# Designing a minibinder against the PH domain of Rho GTPase-activating protein 9

The target is the PH domain of human Rho GTPase-activating protein 9.

Target sequence: EVEKSGLLNMTKIAQGGRKLRKNWGPSWVVLTGNSLVFYREPPPTAPSSGWGPAGSRPESSVDLRGAALAHGRHLSSRRNVLHIRTIPGHEFLLQSDHETELRAWHRALRTVIE

Starting minibinder: MLTIKEILRRRHFILDEFNELVQEVKDEAKEEGSEELKELYRILDSISERLFKEQEYLLEKFGYGDTSVGNIYYKADFDE

The predicted pose of the binder on its target:
């Protein structure tokens, strides 16, 4: 069921079309079905099963159907950035210091959004 | 051509670059456990937040406050 999970740097940049100031932070990100789910903390002992930490509530989640996915080079000075904009106008950036990891996320997200 | 729209767009990217530094100071303060860096971060973060609030004000004042119509930050050309 889970397509991919892992630790990424994330910041929201818009909520319902309203611009937000970037506040980068680590997030345990889970891609499952057509949803991207964000947890505040990485799992302390949980395996890479794709679910968030046991007993944890997600910080947020977004529906990727109809979303736009692009490289976020124009939107940030960081390297290896993806930009996602959802239909309601929620926008966020995902970033990794590891280019290969972000490329793998790009492929997984692209497959789901298609 | 230097339009108000382009000026505000460029201001946003300058502010984003400054805010990136603020985030780096935050990370460094945590890594080093430095109280001096933590204090510097609080000051810089407060400045960054204020500058972005002023950006929102400028956008509204000059007619770019409606994000449902156009988002000057995310389309480089803002074509039609």
């Amino acid at each position: 069921e889970v397509e991919k999970s892992g630790l990424l740097n994330m910041t929201k940049i818009a909520q319902g079309g309203r611009k937000l100031r970037k506040n980068w932070g680590p997030s345990w990100v889970v891609l499952t079905g057509n949803s991207l789910v964000f947890y505040r903390e990485p799992p302390p002992t949980a395996p890479s099963s794709g679910w968030g930490p046991a007993g944890s509530r997600p910080e947020s989640s977004v529906d990727l159907r109809g979303a736009a996915l692009a490289h976020g080079r124009h939107l940030s000075s960081r390297r290896n950035v993806l930009h996602i904009r959802t239909i309601p106008g929620h926008e966020f950036l995902l970033q990794s210091d590891h280019e290969t990891e972000l490329r793998a996320w790009h492929r997984a997200l692209r497959t789901v959004i298609e | 051509m230097l339009t108000i729209k382009e000026i505000l767009r460029r201001r946003h990217f300058i502010l984003d670059e400054f805010n990136e530094l603020v985030q780096e100071v935050k990370d460094e303060a945590k890594e080093e456990g430095s109280e001096e860096l933590k204090e510097l971060y609080r000051i810089l973060d407060s400045i960054s937040e204020r500058l972005f609030k002023e950006q929102e004000y400028l956008l509204e004042k000059f007619g770019y406050g409606d994000t449902s119509v156009g988002n000057i930050y995310y389309k480089a050309d803002f074509d039609e």

All structures and binding effects described here are computed predictions, not measurements.

1. The variant changes the binder's phenylalanine 13 to methionine and leucine 59 to valine. The starting design has no reliable placement on the target, so neither old residue has known contacts. The two designs score about the same. The placement remains uncertain, and the start stays the running best.

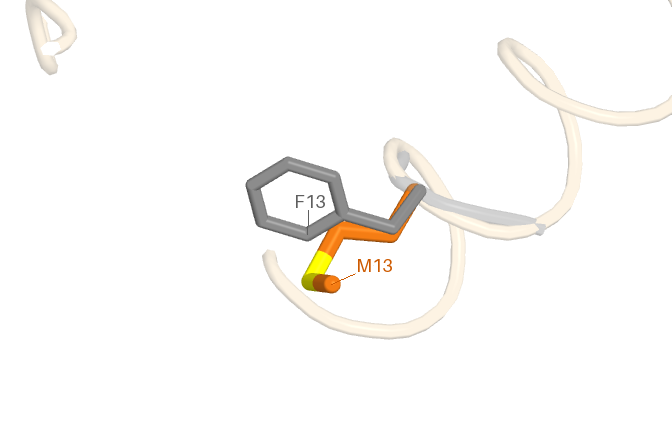
Phenylalanine 13 to methionine, with the old binder overlaid on the new pose; close-ups show old side chains in gray, new ones in orange and target residues in blue, though none is near enough here. Each close-up shows one of several predicted models, with close polar atoms joined by dashes; only those that persist from model to model count as bonds in the text.

2. Glutamate 17 to asparagine, in the binder's first helix, comes with aspartate 45 to glutamine, in its second. Neither has established partners. The calculation disfavors the pair. Two negative charges are gone, but without a dependable pose, no contact can explain the result.

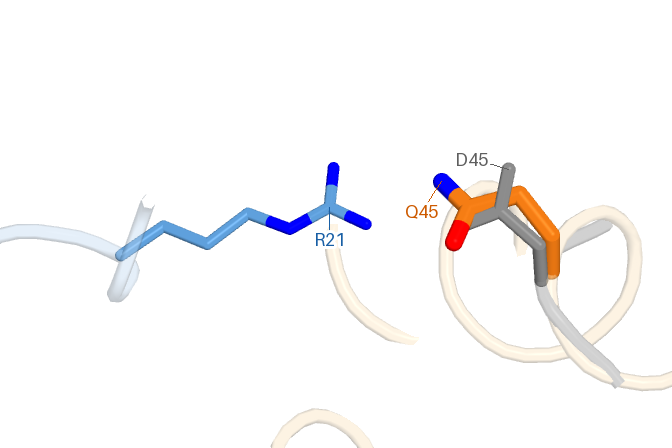
Aspartate 45 to glutamine near target Arg21, with the old binder overlaid on the new pose.

3. Both swaps fall in the second helix, whose contacts are still unknown: aspartate 45 to glutamate and leucine 59 to histidine. The variant scores below the running best. It too lacks a settled pose, and either swap could be responsible.

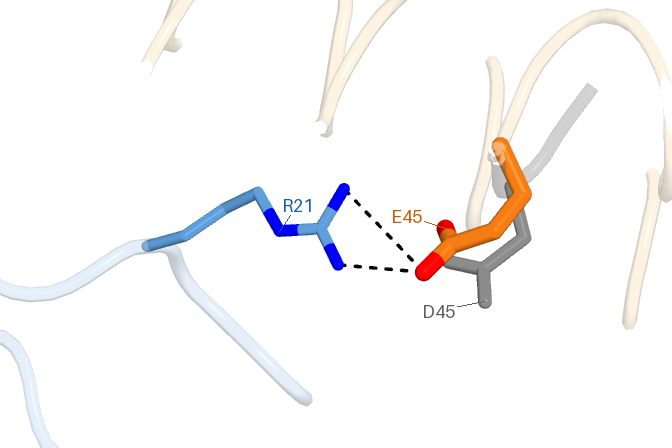
Aspartate 45 to glutamate, beside target Arg21.

4. Asparagine 19 to aspartate puts a negative charge on the first helix, at a position with no assigned contacts. Predicted affinity decreases. The pose stays unresolved, but since the two side chains have similar shapes, charge is a plausible cause.

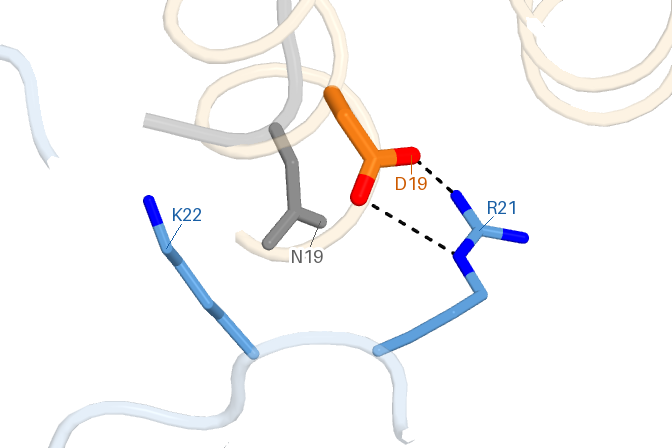
Asparagine 19 to aspartate, with target Arg21 and Lys22.

5. This variant combines serine 48 to aspartate, in the second helix, with aspartate 66 to methionine, in the binder's strand. Neither old residue has known partners. It scores above the start and becomes the running best. A credible pose now appears, in which Asp48 forms a salt bridge with target Arg21 and Met66 grazes target Gly17, Arg18 and Lys19. The charge pair may anchor the helix on this basic loop, although the two swaps share the credit.

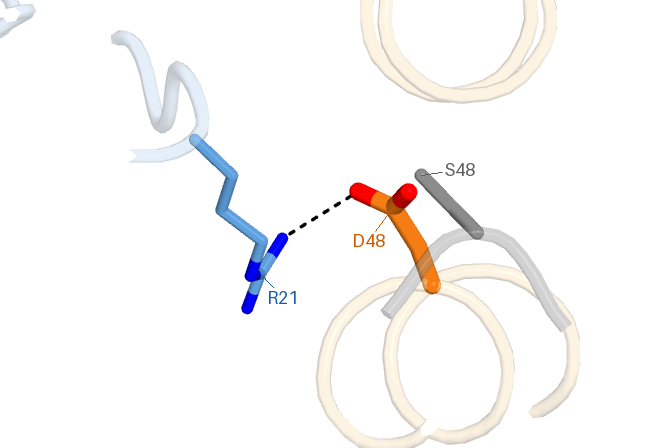
Serine 48 to aspartate, beside target Arg21.

6. The swaps are tyrosine 41 to arginine and aspartate 48 to glutamate. Tyr41 only brushes target Asn23, while Asp48 pairs with target Arg21. Predicted affinity decreases sharply. The pose becomes unreliable, perhaps because glutamate's extra carbon misplaces the charge, or because the basic loop repels an added arginine.

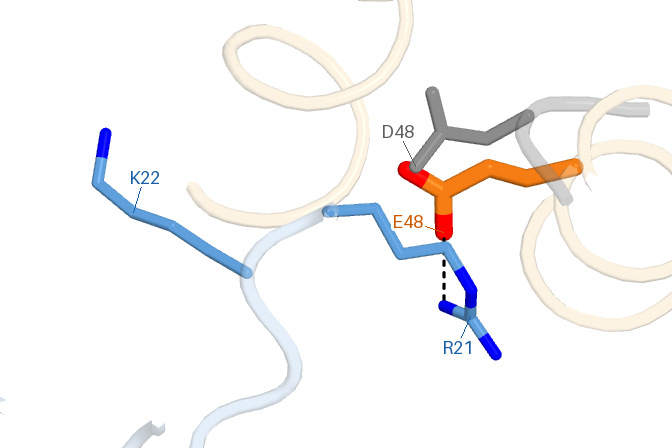
Aspartate 48 to glutamate, with target Arg21 and Lys22.

7. Glutamine 23 to aspartate is paired with threonine 67 to aspartate. Gln23 lies against target Lys22, Asn23 and Trp24, hydrogen bonding to the backbone of Lys22 and Trp24; Thr67 skims target Gly17 and Lys19. The calculation favors the variant, and both swaps are carried forward. Asp23 gives up those hydrogen bonds, stays against Trp24 and gains a salt bridge with target Arg78, while Asp67 keeps the same light contacts. Elsewhere, binder Phe52, Met66 and Ser68 settle against target Leu20, Lys19 and Ile13, respectively, and binder Asn19 stops packing against Lys22. Added negative charge probably suits this positive surface.

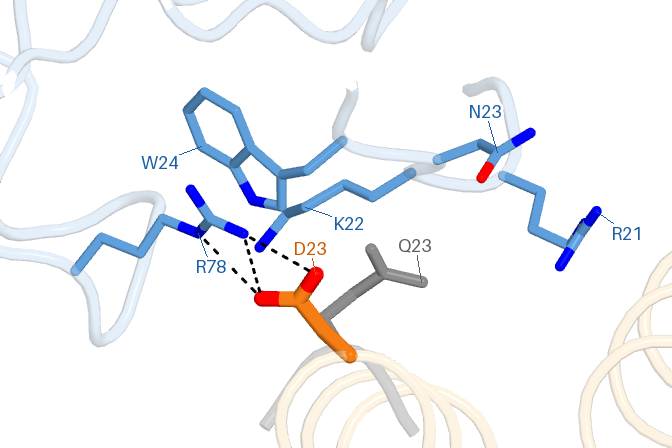
Glutamine 23 to aspartate, among target Arg21, Lys22, Asn23, Trp24 and Arg78.

8. Next come glutamate 20 to methionine and methionine 66 to phenylalanine. Glu20 has a salt bridge to target Lys22 and a hydrogen bond to target Ser77. Met66 rests on target Lys19, and their backbones share a hydrogen bond. The variant scores far below the running best. No trustworthy pose survives; losing the acid, crowding the strand with a rigid ring, or both could account for that.

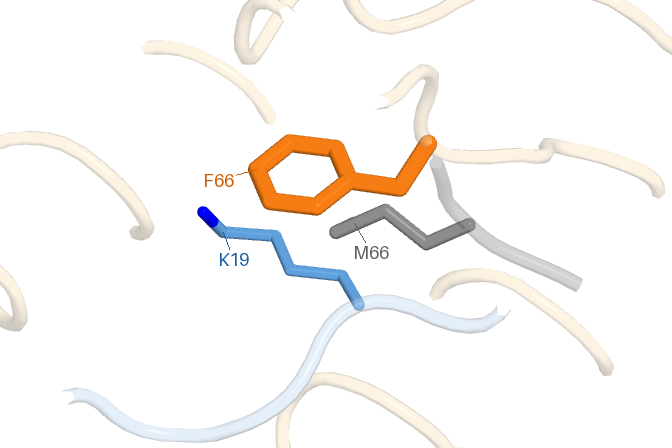
Methionine 66 to phenylalanine, beside target Lys19.

9. Lysine 30 to leucine replaces a residue in faint contact with target Pro26, and aspartate 48 to glycine replaces a partner of target Arg21. The calculation strongly disfavors the combination. The binder loses its defined placement. Glycine is the likelier cause, since it removes a salt bridge and tends to loosen helices, but it is not tested alone.

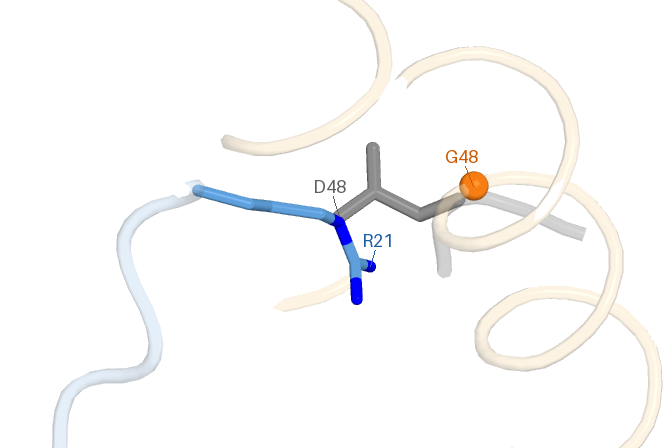
Aspartate 48 to glycine, beside target Arg21.

10. Aspartate 67 to threonine restores the starting residue at a position lightly touching target Gly17 and Lys19. Predicted affinity decreases. Thr67 grazes only Lys19, and binder Met66 loses its backbone hydrogen bond to that residue. This single swap shows that Asp67 contributes in the model, possibly by drawing the strand toward the positive loop even without a salt bridge.

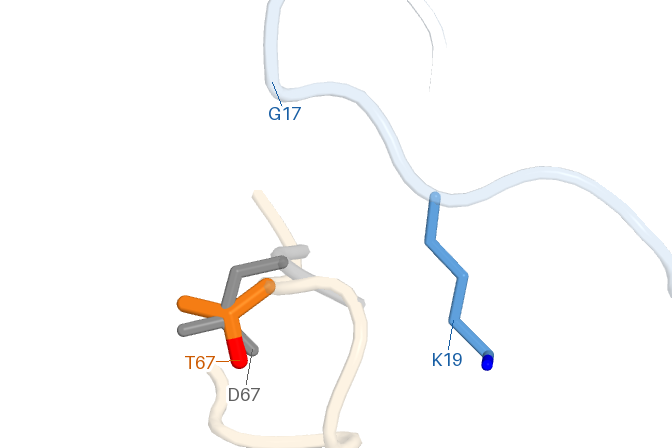
Aspartate 67 to threonine, with target Gly17 and Lys19.

11. The only swap is aspartate 48 to tryptophan, at the salt bridge with target Arg21. The variant scores far below the running best. Its pose can no longer be determined. Tryptophan can stack against arginine, but here a bulky neutral ring appears to be a poor substitute for a compact acid.

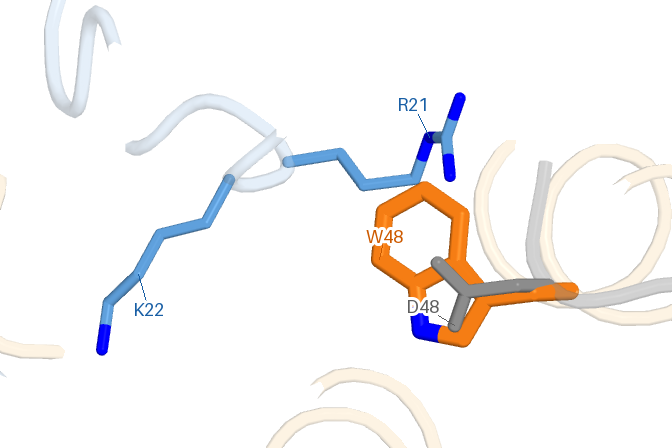
Aspartate 48 to tryptophan near target Arg21 and Lys22, with the variant overlaid on the earlier design's pose.

12. Glycine 65 to threonine adds a side chain to the binder's strand, at a position with no steady target contact. Predicted affinity increases, making this the running best. Thr65 makes only slight contact with target Arg18, which hardly explains the gain. Threonine favors strand geometry much more than glycine does, so it may steady the segment that pairs with target Lys19.

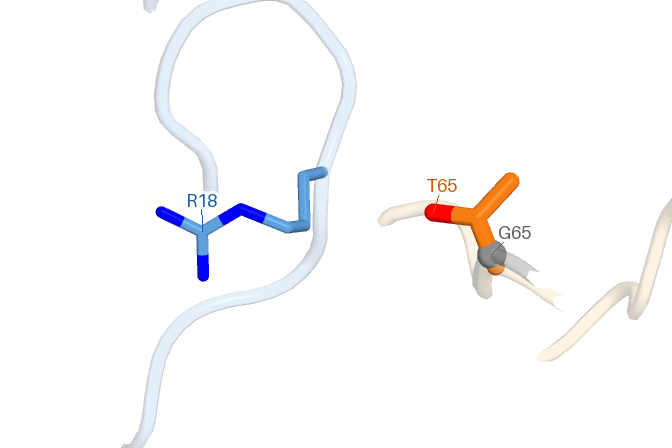
Glycine 65 to threonine, beside target Arg18.

13. Phenylalanine 52 to glutamate accompanies aspartate 67 to threonine. Phe52 lies across target Lys19, Leu20 and Arg21, and Asp67 brushes target Gly17 and Lys19. The pair is heavily disfavored by the calculation. No reliable pose remains. Thr67 alone cost less in variant 10, which suggests that losing the ring adds to the damage: even a basic loop offers nonpolar surface to cover.

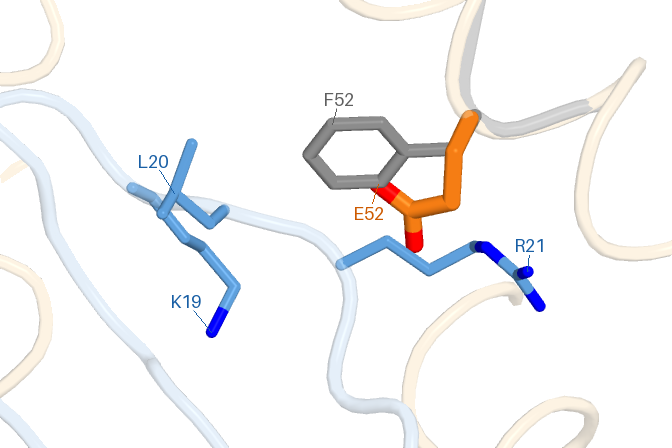
Phenylalanine 52 to glutamate near target Lys19, Leu20 and Arg21, with the variant overlaid on the earlier design's pose.

14. The variant makes two swaps, aspartate 45 to asparagine and serine 68 to phenylalanine. Asp45 forms a second salt bridge with target Arg21. Ser68, in a binder loop, sits against target Ile13 and hydrogen bonds to target Glu91 and, through a backbone contact, to Lys19. Predicted affinity decreases steeply. The placement turns uncertain, which could reflect the lost charge or a large ring forced into a small polar site.

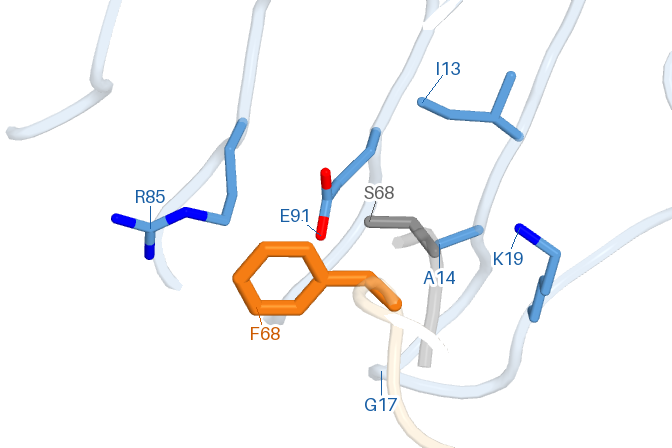
Serine 68 to phenylalanine, among target Ile13, Ala14, Gly17, Lys19, Arg85 and Glu91.

15. Aspartate 48 to serine and aspartate 67 to asparagine neutralize the residues that pair with target Arg21 and skim target Gly17 and Lys19, respectively. The variant scores below the running best. The pose holds: Ser48 and binder Asn19 both hydrogen bond to and pack against Arg21, and Asn67 retains the light contacts. However, binder Glu49, Phe52 and Ser68 lose their packing with target Arg21, Leu20 and Ile13, respectively. Neutral polar groups seem to replace these acids only in part.

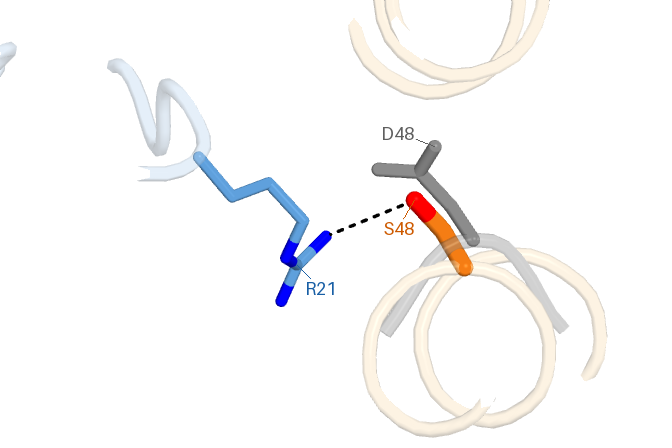
Aspartate 48 to serine, beside target Arg21.

16. Leucine 8 to phenylalanine is combined with glutamate 20 to aspartate. Leu8 has no lasting target contact, whereas Glu20 engages target Lys22 and Ser77. Predicted affinity is essentially unchanged, and the running best stands. Phe8 also finds no partner. Asp20 keeps the Lys22 salt bridge and rests against Ser77 without the hydrogen bond, while binder Asp16 gains its own salt bridge to Lys22. Charge probably matters more than length at position 20.

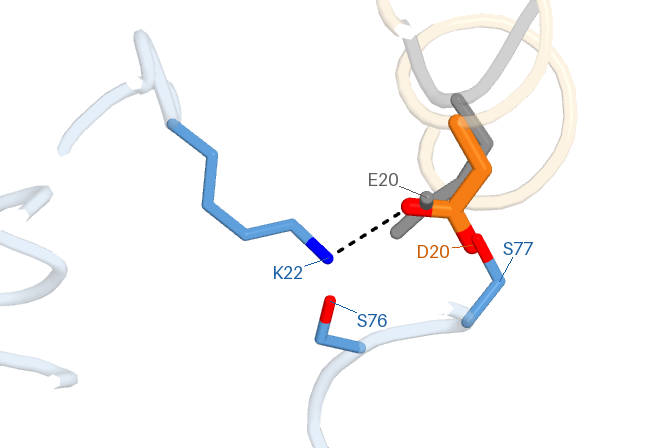
Glutamate 20 to aspartate, with target Lys22, Ser76 and Ser77.

17. The swaps are aspartate 23 to asparagine and phenylalanine 52 to leucine. Asp23 rests on target Trp24 and pairs with target Arg78; Phe52 covers target Lys19, Leu20 and Arg21. The variant scores far below the running best. Asn23 stays against Trp24 and hydrogen bonds to the backbone of target Lys22 and Trp24, but the salt bridge is gone. Leu52 no longer reaches Lys19, and binder Met66 loses its backbone bond there. The new hydrogen bonds apparently cannot offset the combined loss of charge and coverage.

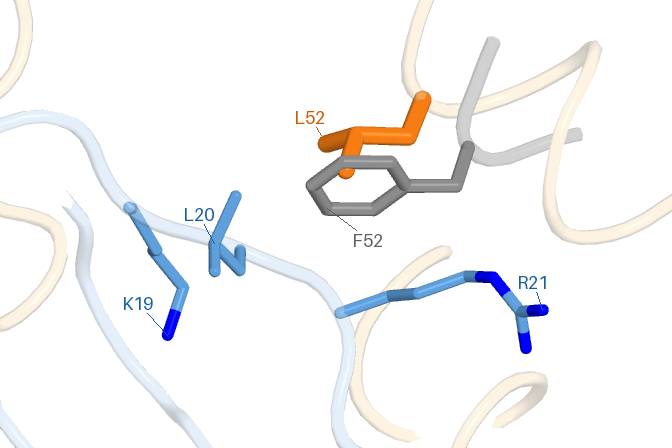
Phenylalanine 52 to leucine, with target Lys19, Leu20 and Arg21.

18. Arginine 11 to leucine changes a first-helix residue with no steady target contact, and valine 69 to tyrosine changes a loop residue that just reaches target Leu75. The calculation favors this variant, which becomes the running best. Tyr69 now packs against Leu75, while Leu11 has no regular partner. Binder His12 and Gln55 gain hydrogen bonds to target Lys19, although Met66 stops packing there and binder Lys75 comes near the like-charged target Arg18. The larger ring plausibly improves the fit, but removing a positive charge may also help.

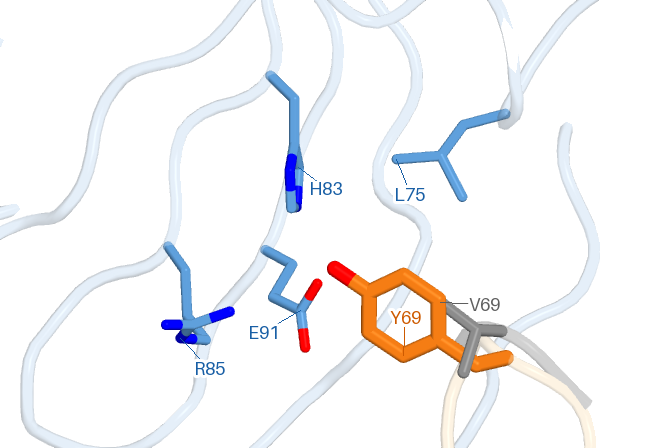
Valine 69 to tyrosine, with target Leu75, His83, Arg85 and Glu91.

19. Asparagine 19 to glutamate alters a residue that hydrogen bonds to the backbone of target Lys22. Predicted affinity decreases greatly. Glu19 keeps that bond and packs against Lys22, and binder Glu56 gains a salt bridge with target Arg18. Target Lys19, however, loses its packing with binder His12 and its hydrogen bonds with Gln55 and Met66. Aspartate was also disfavored at position 19, so an acid here may disturb the fit, perhaps by repelling neighboring binder acids.

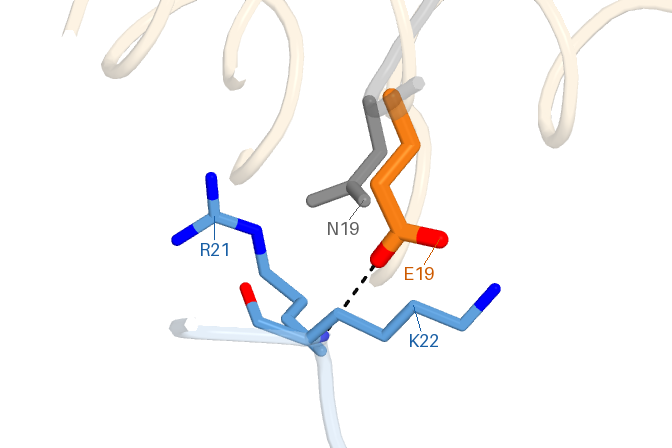
Asparagine 19 to glutamate, with target Arg21 and Lys22.

The overall best is variant 18, which scores far above the start and has a confidently predicted interface. It carries Leu11, Asp23, Asp48, Thr65, Met66, Asp67 and Tyr69.

Final sequence: MLTIKEILRRLHFILDEFNELVDEVKDEAKEEGSEELKELYRILDSIDERLFKEQEYLLEKFGYTMDSYGNIYYKADFDE

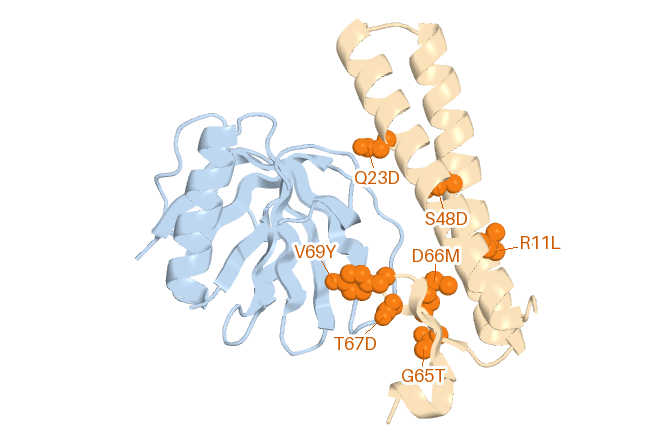
The final complex, with the target in pale blue, the binder in pale orange and side chains that differ from the start as orange spheres.

For this target, the predictions favor well-placed acids facing its basic loops. Binder Asp45 and Asp48 pair with target Arg21, Asp23 and Asp27 with Arg78, and Asp79 with Arg18. Either acid appears acceptable at binder position 20, opposite target Lys22, and aspartate is preferred to threonine at 67.

The modelled interface also relies on packing and hydrogen bonds. Aromatic binder residues cover nonpolar surface: Phe52 on target Lys19 to Arg21, Tyr69 on Leu75, and Phe78 on Gly17 and Arg18. Binder His12, Gln55 and the Met66 backbone hold target Lys19, threonine is favored over glycine at 65, and the small polar Ser68 fits against target Ile13 and Glu91.

The clearest things to avoid are an acid at binder position 19, where neutral asparagine is favored, and tryptophan at 48. Paired swaps also argue, less conclusively, against neutralizing the salt-bridging acids, replacing Phe52, or putting a bulky ring at 66 or 68.